PilZ domain-containing protein, from Methylobacteriaceae: MSSHAGFPIDTPPTPGEVGLIAVDEHTSIGCWVHDISAQDVEIVVPDASLVPDVFMLTSSAKESIKVCRTLWRTDEMIGARQL

Starting nanobody, numbered sequentially along the chain: EVQLQASGGGLVQAGGSLRLSCAASGRTSGILLMAWFRQAPGKEREFVTAILIPNGLKSYTDSVKGRFTISRDNAKNTVYLEMNSLKPEDTAVYYCATVTEDPLRGRDKDGLLDYWGQGTQVTVSS

Every structure and every binding outcome described here comes out of a computer model; none has been measured at the bench.

## Step 1: R105L + D108Y

Both changes fall in CDR3 of the binder. R105 becomes leucine and D108 becomes tyrosine, so a positive and a negative charge give way to a greasy and an aromatic side chain. In the starting design neither residue keeps a steady contact with the target.

Predicted affinity after R105L + D108Y stands far below that of the best design so far, which stays as it was. The model finds no placement of the variant it can trust, so there are no new contacts to read. The old contacts do not explain the loss either, since neither residue had any to lose.

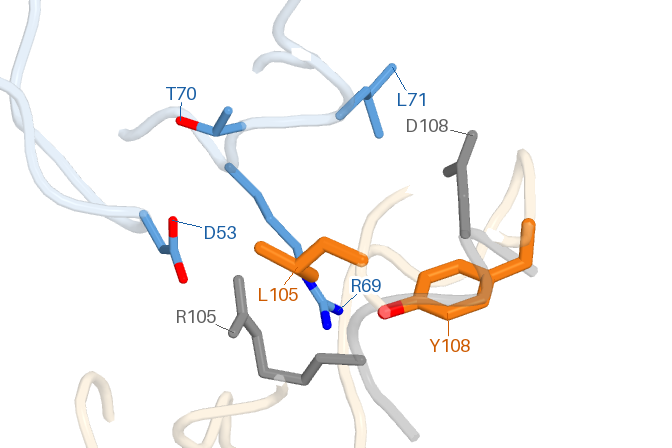
Close-up of R105L and D108Y, with the old side chains gray, the new ones orange and target residues D53, R69, T70 and L71 blue; the variant is laid onto the earlier design's pose. The close-ups each come from a single predicted structure, whose polar contacts are dashed; the discussion ignores those that don't recur across predictions.

## Step 2: S59F + L112Q

S59 sits in CDR2 of the binder, where it packs on target residues M56 and I65 and its side chain hydrogen-bonds to the backbone of I65. L112, in CDR3, packs on the target's R81 and L83, and its backbone hydrogen-bonds to R69. The changes put phenylalanine at 59 and glutamine at 112.

The S59F + L112Q variant is predicted to show weaker binding than the best design so far, and neither change is kept. Its position on the target is not modelled with confidence. A likely reason is a mismatch of polarity at both places: phenylalanine cannot make the hydrogen bond that serine's side chain made, and glutamine is a polar replacement for a leucine that packed on L83. The step cannot say which matters more.

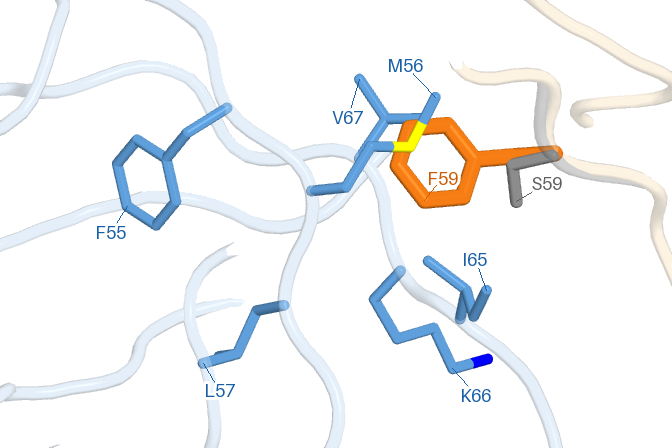
Close-up of S59F, laid onto the earlier design's pose, with target residues F55, M56, L57, I65, K66 and V67.

## Step 3: L33F + G111Y

L33, in CDR1, packs on three greasy target residues, V54, V67 and L83. G111, in CDR3, only grazes the target's R69. L33F swaps one hydrophobic side chain for a larger aromatic one, while G111Y puts a large aromatic ring where there was no side chain at all.

L33F + G111Y is predicted to be, relative to the best design so far, strongly detrimental to binding the target, so the earlier residues remain. The model offers no dependable pose. Both new side chains are much bulkier than the old ones, and crowding is a plausible cause, though the step does not show at which position.

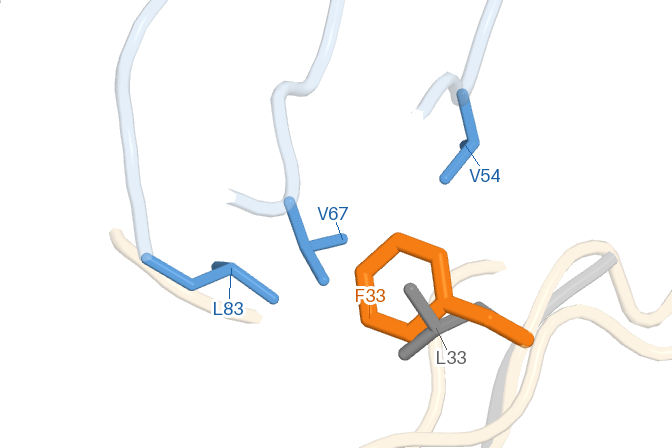
Close-up of L33F, laid onto the earlier design's pose, with target residues V54, V67 and L83.

## Step 4: L57Y + D110Y

L57, in CDR2, packs on the target's A22, D24 and M56. D110, in CDR3, just brushes R81. Both become tyrosine: the first change trades a flexible greasy chain for a ring with a polar hydroxyl, and the second removes a negative charge close to a positively charged target residue.

When L57Y + D110Y is introduced into the best design so far, predicted binding to the target declines sharply, and the design is left unchanged. No reliable arrangement emerges for the variant. The loss of a charge that suits R81 may contribute, as may the ring at 57, but the two effects are not separated.

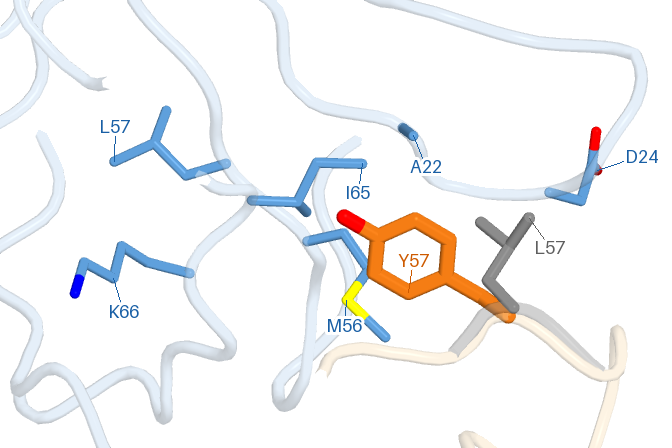
Close-up of L57Y, laid onto the earlier design's pose, with target residues A22, D24, M56, L57, I65 and K66.

## Step 5: N55S + S59H

Both changes are in CDR2. The side chain of N55 hydrogen-bonds to the backbone of the target's V23, and the residue also packs on D24. S59 packs on M56 and I65 and hydrogen-bonds through its side chain to the backbone of I65. Serine at 55 is a shorter polar residue; histidine at 59 is a larger one that can still hydrogen-bond.

The binder with N55S + S59H is predicted to bind the target about as avidly as the best design so far, and the changes are not carried forward. S55 still packs on D24 but loses the bond to V23. H59 keeps the bond to I65 and adds V67 to its packing partners, while the binder's L33 lets go of V67. The gains and losses plausibly offset one another.

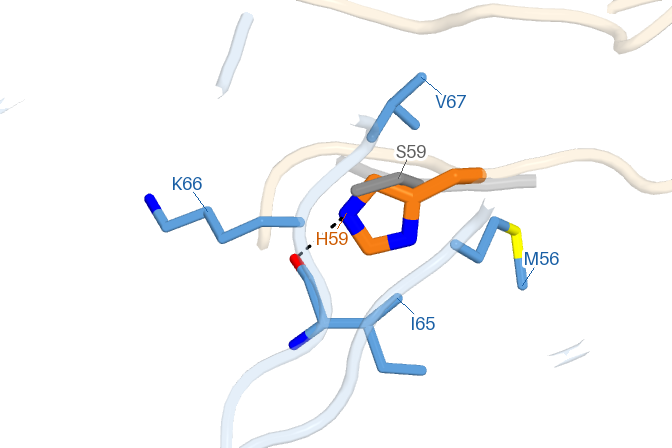
Close-up of S59H with target residues M56, I65, K66 and V67.

## Step 6: A50V + L52W

A50 and L52 both belong to CDR2. A50 lightly touches the target's M56 and V67, while L52 packs on V54, F55 and M56, three neighbors on one strand. Valine adds a little bulk at 50, and tryptophan adds a great deal at 52.

Predicted affinity after A50V + L52W stands far below that of the best design so far, and A50 and L52 are retained. The variant has no trustworthy modelled pose. Both changes enlarge a hydrophobic side chain facing the same part of the target, so lack of room is the natural suspicion.

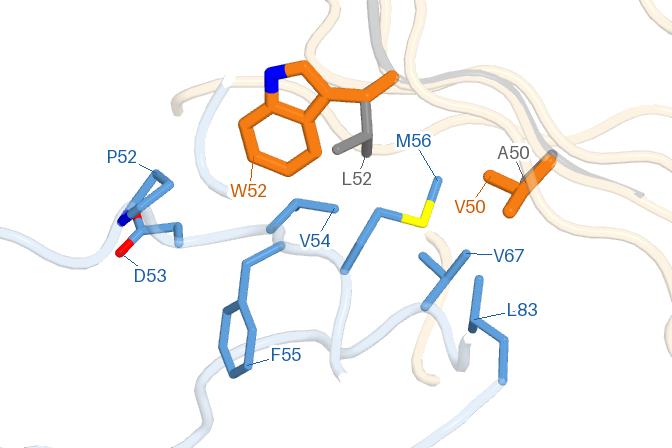
Close-up of L52W and A50V, laid onto the earlier design's pose, with target residues P52, D53, V54, F55, M56, V67 and L83.

## Step 7: A50N + V99D

A50 again makes only light contact with the target's M56 and V67. V99, in CDR3, packs on V54 and R69. Here the small alanine becomes a larger, polar asparagine, and the greasy valine becomes a negatively charged aspartate.

The A50N + V99D variant is expected to show far weaker predicted binding than the best design so far, and both changes are dropped. The model cannot place it with confidence. Aspartate has a charge that could suit R69, but it is poorly matched to the hydrophobic V54, which may be part of the trouble; asparagine at 50 could also share the blame.

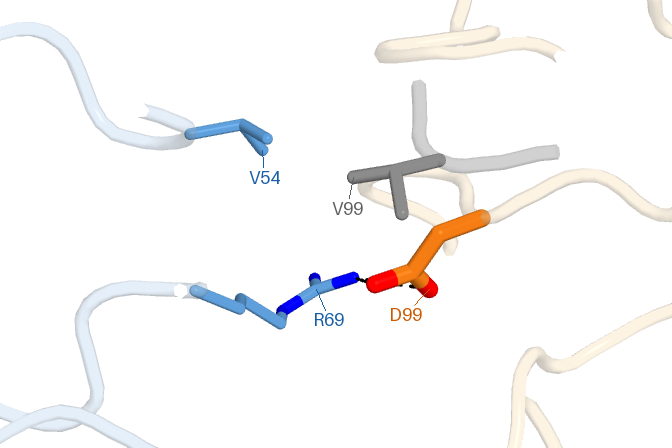
Close-up of V99D with target residues V54 and R69.

## Step 8: L57M + K109Q

L57, in CDR2, packs on the target's A22, D24 and M56. K109, in CDR3, has no steady contact. Methionine at 57 is another flexible hydrophobic side chain, and glutamine at 109 removes a positive charge while staying polar.

L57M + K109Q is predicted to be, relative to the best design so far, beneficial for binding the target. Both changes are carried forward. M57 holds the same three partners as leucine did, and Q109 now grazes R81. Elsewhere, the binder's L52 picks up packing on V67 as L33 gives it up. Removing a positive charge near the positively charged R81 may help, but the pair was tried only together, so neither change can claim the gain.

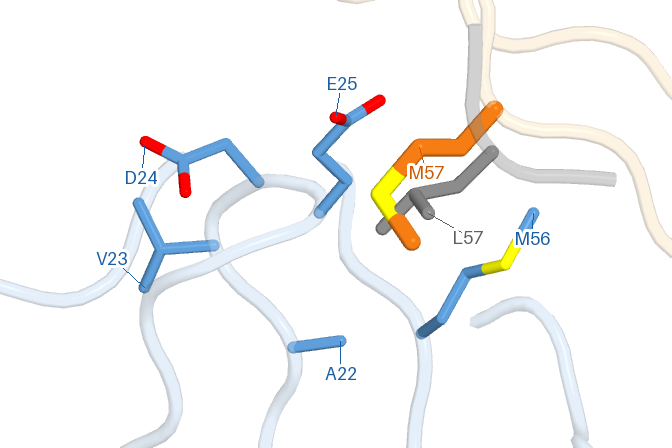
Close-up of L57M with target residues A22, V23, D24, E25 and M56.

## Step 9: L52F + S59R

In the updated design, L52 packs on the target's V54, F55, M56 and V67, and the side chain of S59 hydrogen-bonds to the backbone of I65. The changes introduce an aromatic ring at 52 and a long, positively charged chain at 59.

When L52F + S59R is introduced into the best design so far, predicted binding to the target declines sharply, and the design reverts to L52 and S59. No confident placement is available. Arginine brings a charge into a neighborhood that includes the greasy M56 and I65, and phenylalanine is bulkier than leucine; either could be responsible.

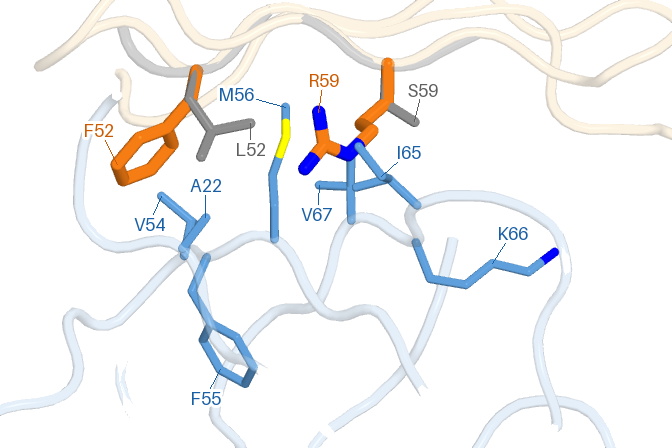
Close-up of L52F and S59R, laid onto the earlier design's pose, with target residues A22, V54, F55, M56, I65, K66 and V67.

## Step 10: G106E + G111L

Both positions are glycines in CDR3. G106 skims the target's L71, and G111 skims R69 and R81. One gains a negatively charged side chain, the other a hydrophobic one.

The binder with G106E + G111L is predicted to bind the target less avidly than the best design so far, so the glycines stay. Neither new residue has a steady contact with the target, although the binder's L33 regains its packing on V67. The contacts lost were slight and do not fully account for the predicted drop.

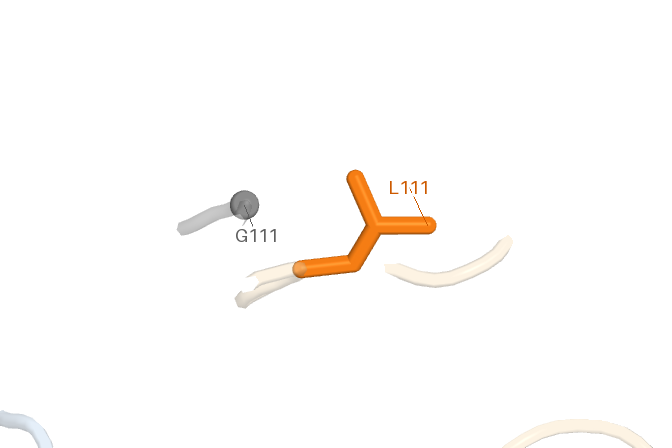
Close-up of G111L, with no target residue near enough to be drawn.

## Step 11: G111D + D114E

G111 still lies lightly against the target's R69 and R81. D114, also in CDR3, forms a salt bridge with R69. Aspartate at 111 adds a negative charge near two arginines, and glutamate at 114 keeps the charge on a side chain one carbon longer.

Predicted affinity after G111D + D114E stands far below that of the best design so far, which is not altered. The variant's pose is too uncertain to interpret. Since both new residues carry the charge that ought to suit arginine, charge alone does not explain the result; the added size may matter at either position.

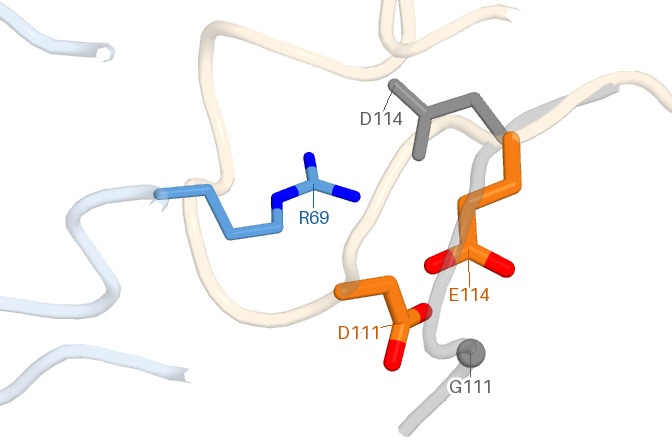
Close-up of G111D and D114E, laid onto the earlier design's pose, with target residue R69.

## Step 12: L52I + N55G

L52 packs on the target's V54, F55, M56 and V67. The side chain of N55 hydrogen-bonds to the backbone of V23. Isoleucine is a hydrophobic residue of the same size as leucine but branched differently, while glycine removes the asparagine side chain altogether.

The L52I + N55G variant is predicted to show binding on par with the best design so far, and it does not replace it. I52 keeps V54, F55 and M56 but loses V67. G55 can no longer bond to V23 and merely skims E25. The level result fits the idea that the bond from N55 adds little, though a benefit from isoleucine could be hiding a loss at 55.

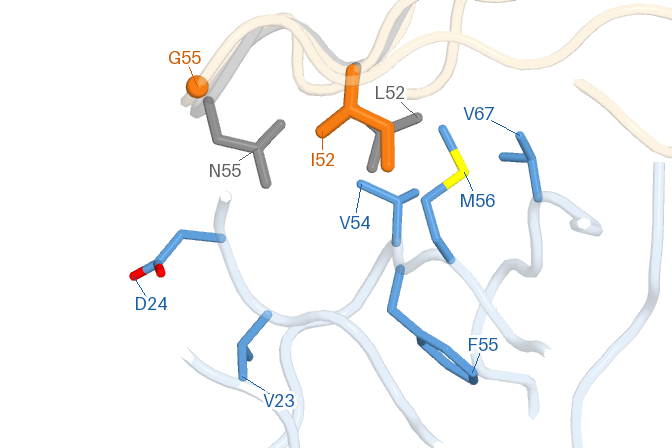
Close-up of L52I and N55G with target residues V23, D24, V54, F55, M56 and V67.

## Step 13: M57L + S59G

M57 packs on the target's A22, D24 and M56, and S59 hydrogen-bonds through its side chain to the backbone of I65. The first change restores the leucine of the starting design; the second strips position 59 of its side chain.

M57L + S59G is predicted to be, relative to the best design so far, strongly detrimental to binding the target, and both residues are kept as they were. The model does not commit to a pose. Leucine was already accommodated at 57 in the starting design, so suspicion leans toward glycine, which cannot make serine's side-chain bond. That remains an inference, as the changes were not tested apart.

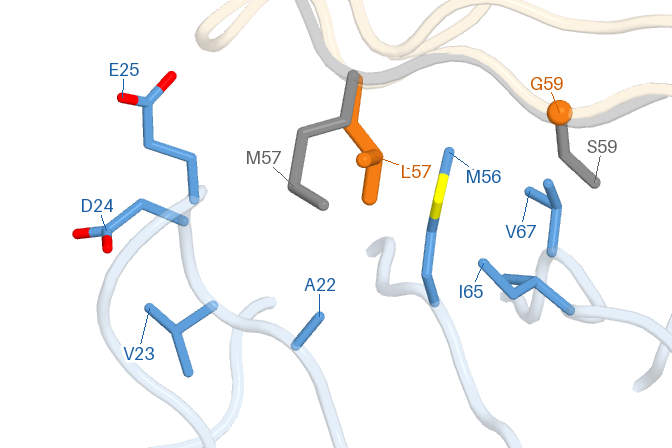
Close-up of M57L and S59G, laid onto the earlier design's pose, with target residues A22, V23, D24, E25, M56, I65 and V67.

## Step 14: D110M + G111A

These CDR3 neighbors face the target's arginines. The backbone of D110 hydrogen-bonds to R81, and G111 grazes R69 and R81. Methionine replaces a negative charge with a greasy chain, and alanine adds the smallest possible side chain to glycine.

When D110M + G111A is introduced into the best design so far, predicted binding to the target declines sharply; D110 and G111 remain. There is no dependable model of the variant's contacts. Losing a negative charge beside R81 is one reasonable explanation, with the contribution of alanine unresolved.

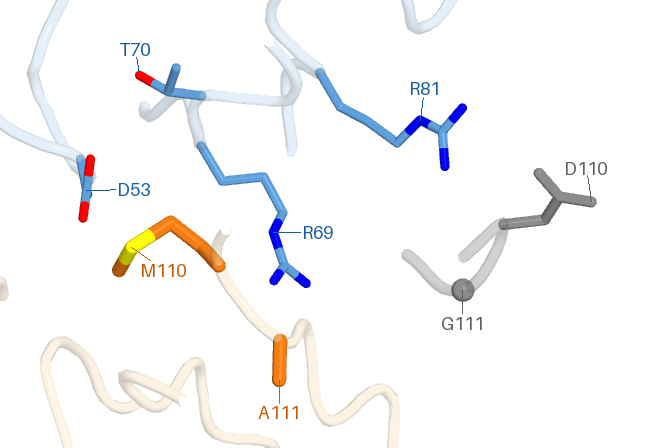
Close-up of D110M and G111A, laid onto the earlier design's pose, with target residues D53, R69, T70 and R81.

## Step 15: L33I + A50I

L33, in CDR1, packs on the target's V54 and L83. A50, in CDR2, has no steady contact in the current design. Both become isoleucine, which hardly alters size or greasiness at 33 but adds considerable bulk at 50.

The binder with L33I + A50I is predicted to bind the target far less avidly than the best design so far, and neither change is adopted. Its pose cannot be relied on. The larger alteration is at 50, where crowding could be the cause, but the different branching at 33 cannot be excluded.

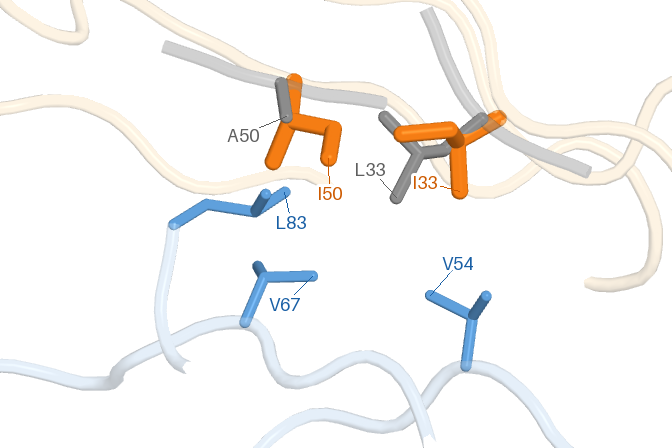
Close-up of L33I and A50I with target residues V54, V67 and L83.

## Step 16: V99T + D114P

V99 packs on the target's V54 and R69, and D114 makes a salt bridge with R69. Threonine is close to valine in size but more polar. Proline has no charge to offer.

Predicted affinity after V99T + D114P stands far below that of the best design so far, which keeps V99 and D114. The model gives no firm placement. Proline cannot form the salt bridge, a likely cause of at least part of the predicted loss; the polar threonine beside V54 may add to it.

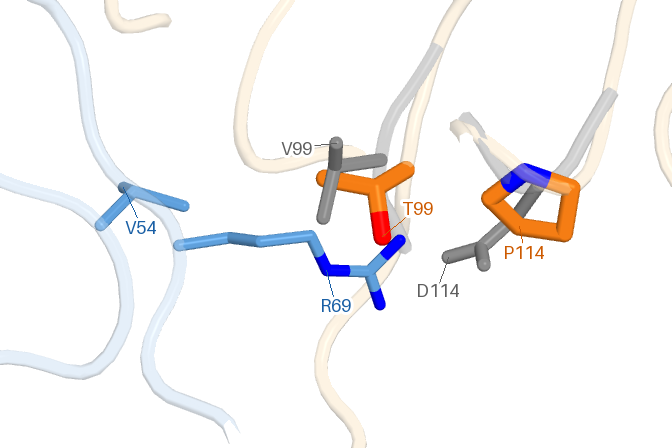
Close-up of V99T and D114P, laid onto the earlier design's pose, with target residues V54 and R69.

## Step 17: L32F + D110H

L32, in CDR1, packs on the target's V54. D110, in CDR3, hydrogen-bonds to R81 through its backbone. Phenylalanine is a larger hydrophobic residue, and histidine exchanges the aspartate's negative charge for a ring that is neutral or positive.

The L32F + D110H variant is expected to show far weaker predicted binding than the best design so far, so the changes go no further. Nothing firm can be said about its contacts. The missing negative charge near R81 is a plausible reason, but the extra bulk at 32 was introduced at the same time.

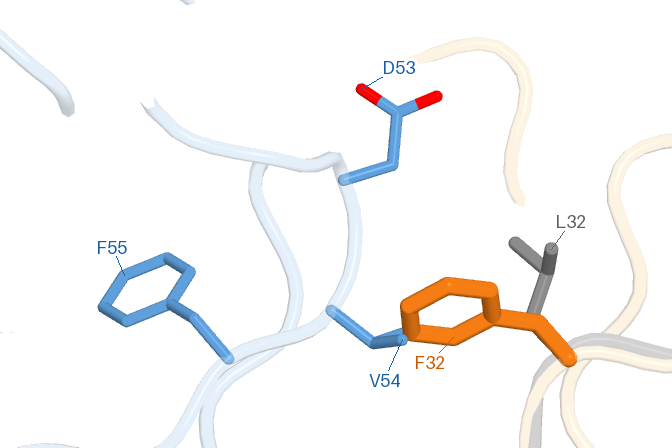
Close-up of L32F, laid onto the earlier design's pose, with target residues D53, V54 and F55.

## Step 18: L52I + V99I

L52 packs on the target's V54, F55, M56 and V67, and V99 packs on V54 and R69. Both become isoleucine: position 52 keeps its size with a new shape, and position 99 gains one carbon while staying hydrophobic.

L52I + V99I is predicted to be, relative to the best design so far, beneficial for binding the target, and both changes are carried forward. I52 holds V54, F55 and M56 but gives up V67, which the binder's L33 takes over. I99 keeps both of valine's partners. One less welcome feature is that the binder's D62 now lies near the target's E63, two like charges. A slightly larger greasy surface at 99 may help, but the pair shares the credit.

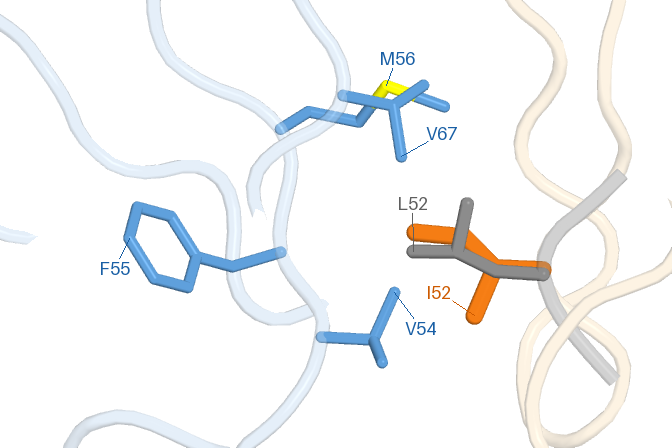
Close-up of L52I with target residues V54, F55, M56 and V67.

## Step 19: E101D + L113V

Both changes are in CDR3. E101 has no steady contact with the target, and L113 lightly touches R69 and L83. Aspartate keeps the negative charge on a shorter chain; valine is a smaller hydrophobic residue than leucine.

When E101D + L113V is introduced into the best design so far, predicted binding to the target improves, and both changes are kept. D101 still has no steady contact, and V113 touches only R69. Meanwhile the binder's I99 gains packing on L83. Perhaps the smaller valine leaves I99 more room, but the contacts do not settle it.

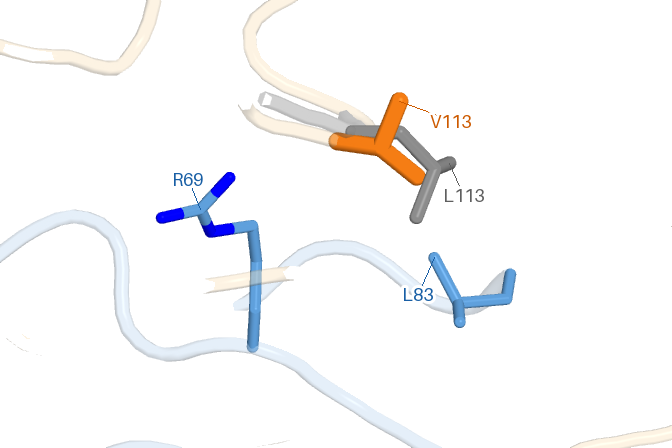
Close-up of L113V with target residues R69 and L83.

## The overall best

The design from step 19 is the best overall. It carries L52I, L57M, V99I, E101D, K109Q and L113V, and its predicted binding is far stronger than the starting design's, with moderate confidence in the modelled interface.

Final nanobody: EVQLQASGGGLVQAGGSLRLSCAASGRTSGILLMAWFRQAPGKEREFVTAIIIPNGMKSYTDSVKGRFTISRDNAKNTVYLEMNSLKPEDTAVYYCATITDDPLRGRDQDGLVDYWGQGTQVTVSS

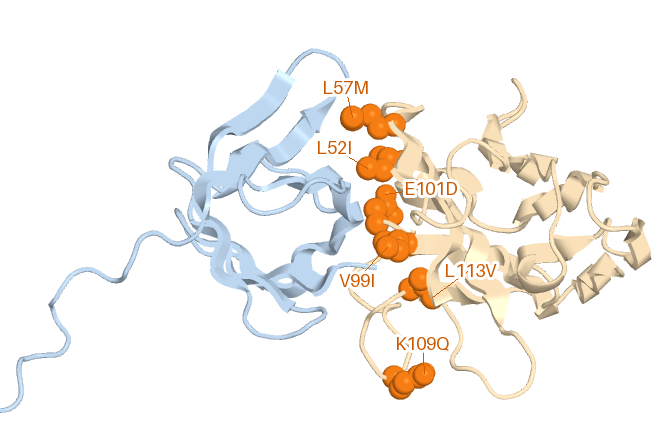
The whole final complex, with the target pale blue, the binder pale orange and the side chains that differ from the start shown as orange spheres.

## What this target wants from a binder

The predictions favor a binder that meets a greasy patch and a pair of arginines at once. Against the target's V54, F55, M56, V67 and L83, they favor medium-sized hydrophobic side chains: leucine at 32 and 33, isoleucine at 52 and 99, and methionine at 57. Aromatic residues at 32, 33, 52 and 57 all appeared in steps with a large predicted loss, though always with a partner change. Position 99 favors a hydrophobic residue over aspartate or threonine, and position 50 seems best left as alanine, since every larger replacement came with a large predicted loss.

Beside R69 and R81, the predictions favor keeping aspartate at 114 for its salt bridge, aspartate at 110 and glycine at 111. No replacement tried at these three held its ground in the model, but each was paired, so the individual costs are uncertain. Leucine at 112 also looks worth keeping.

At 59, a small or moderate polar side chain that bonds to the backbone of I65 is favored: serine and histidine both serve in the model, while phenylalanine, arginine and glycine came with predicted losses. Position 55 appears more forgiving, as serine and glycine were each tolerated in their pairs. Finally, residues with little or no contact still deserve care, because changes at 105 and 108 came with a large predicted loss that the interface does not explain. Whether any of these designs truly binds remains to be tested.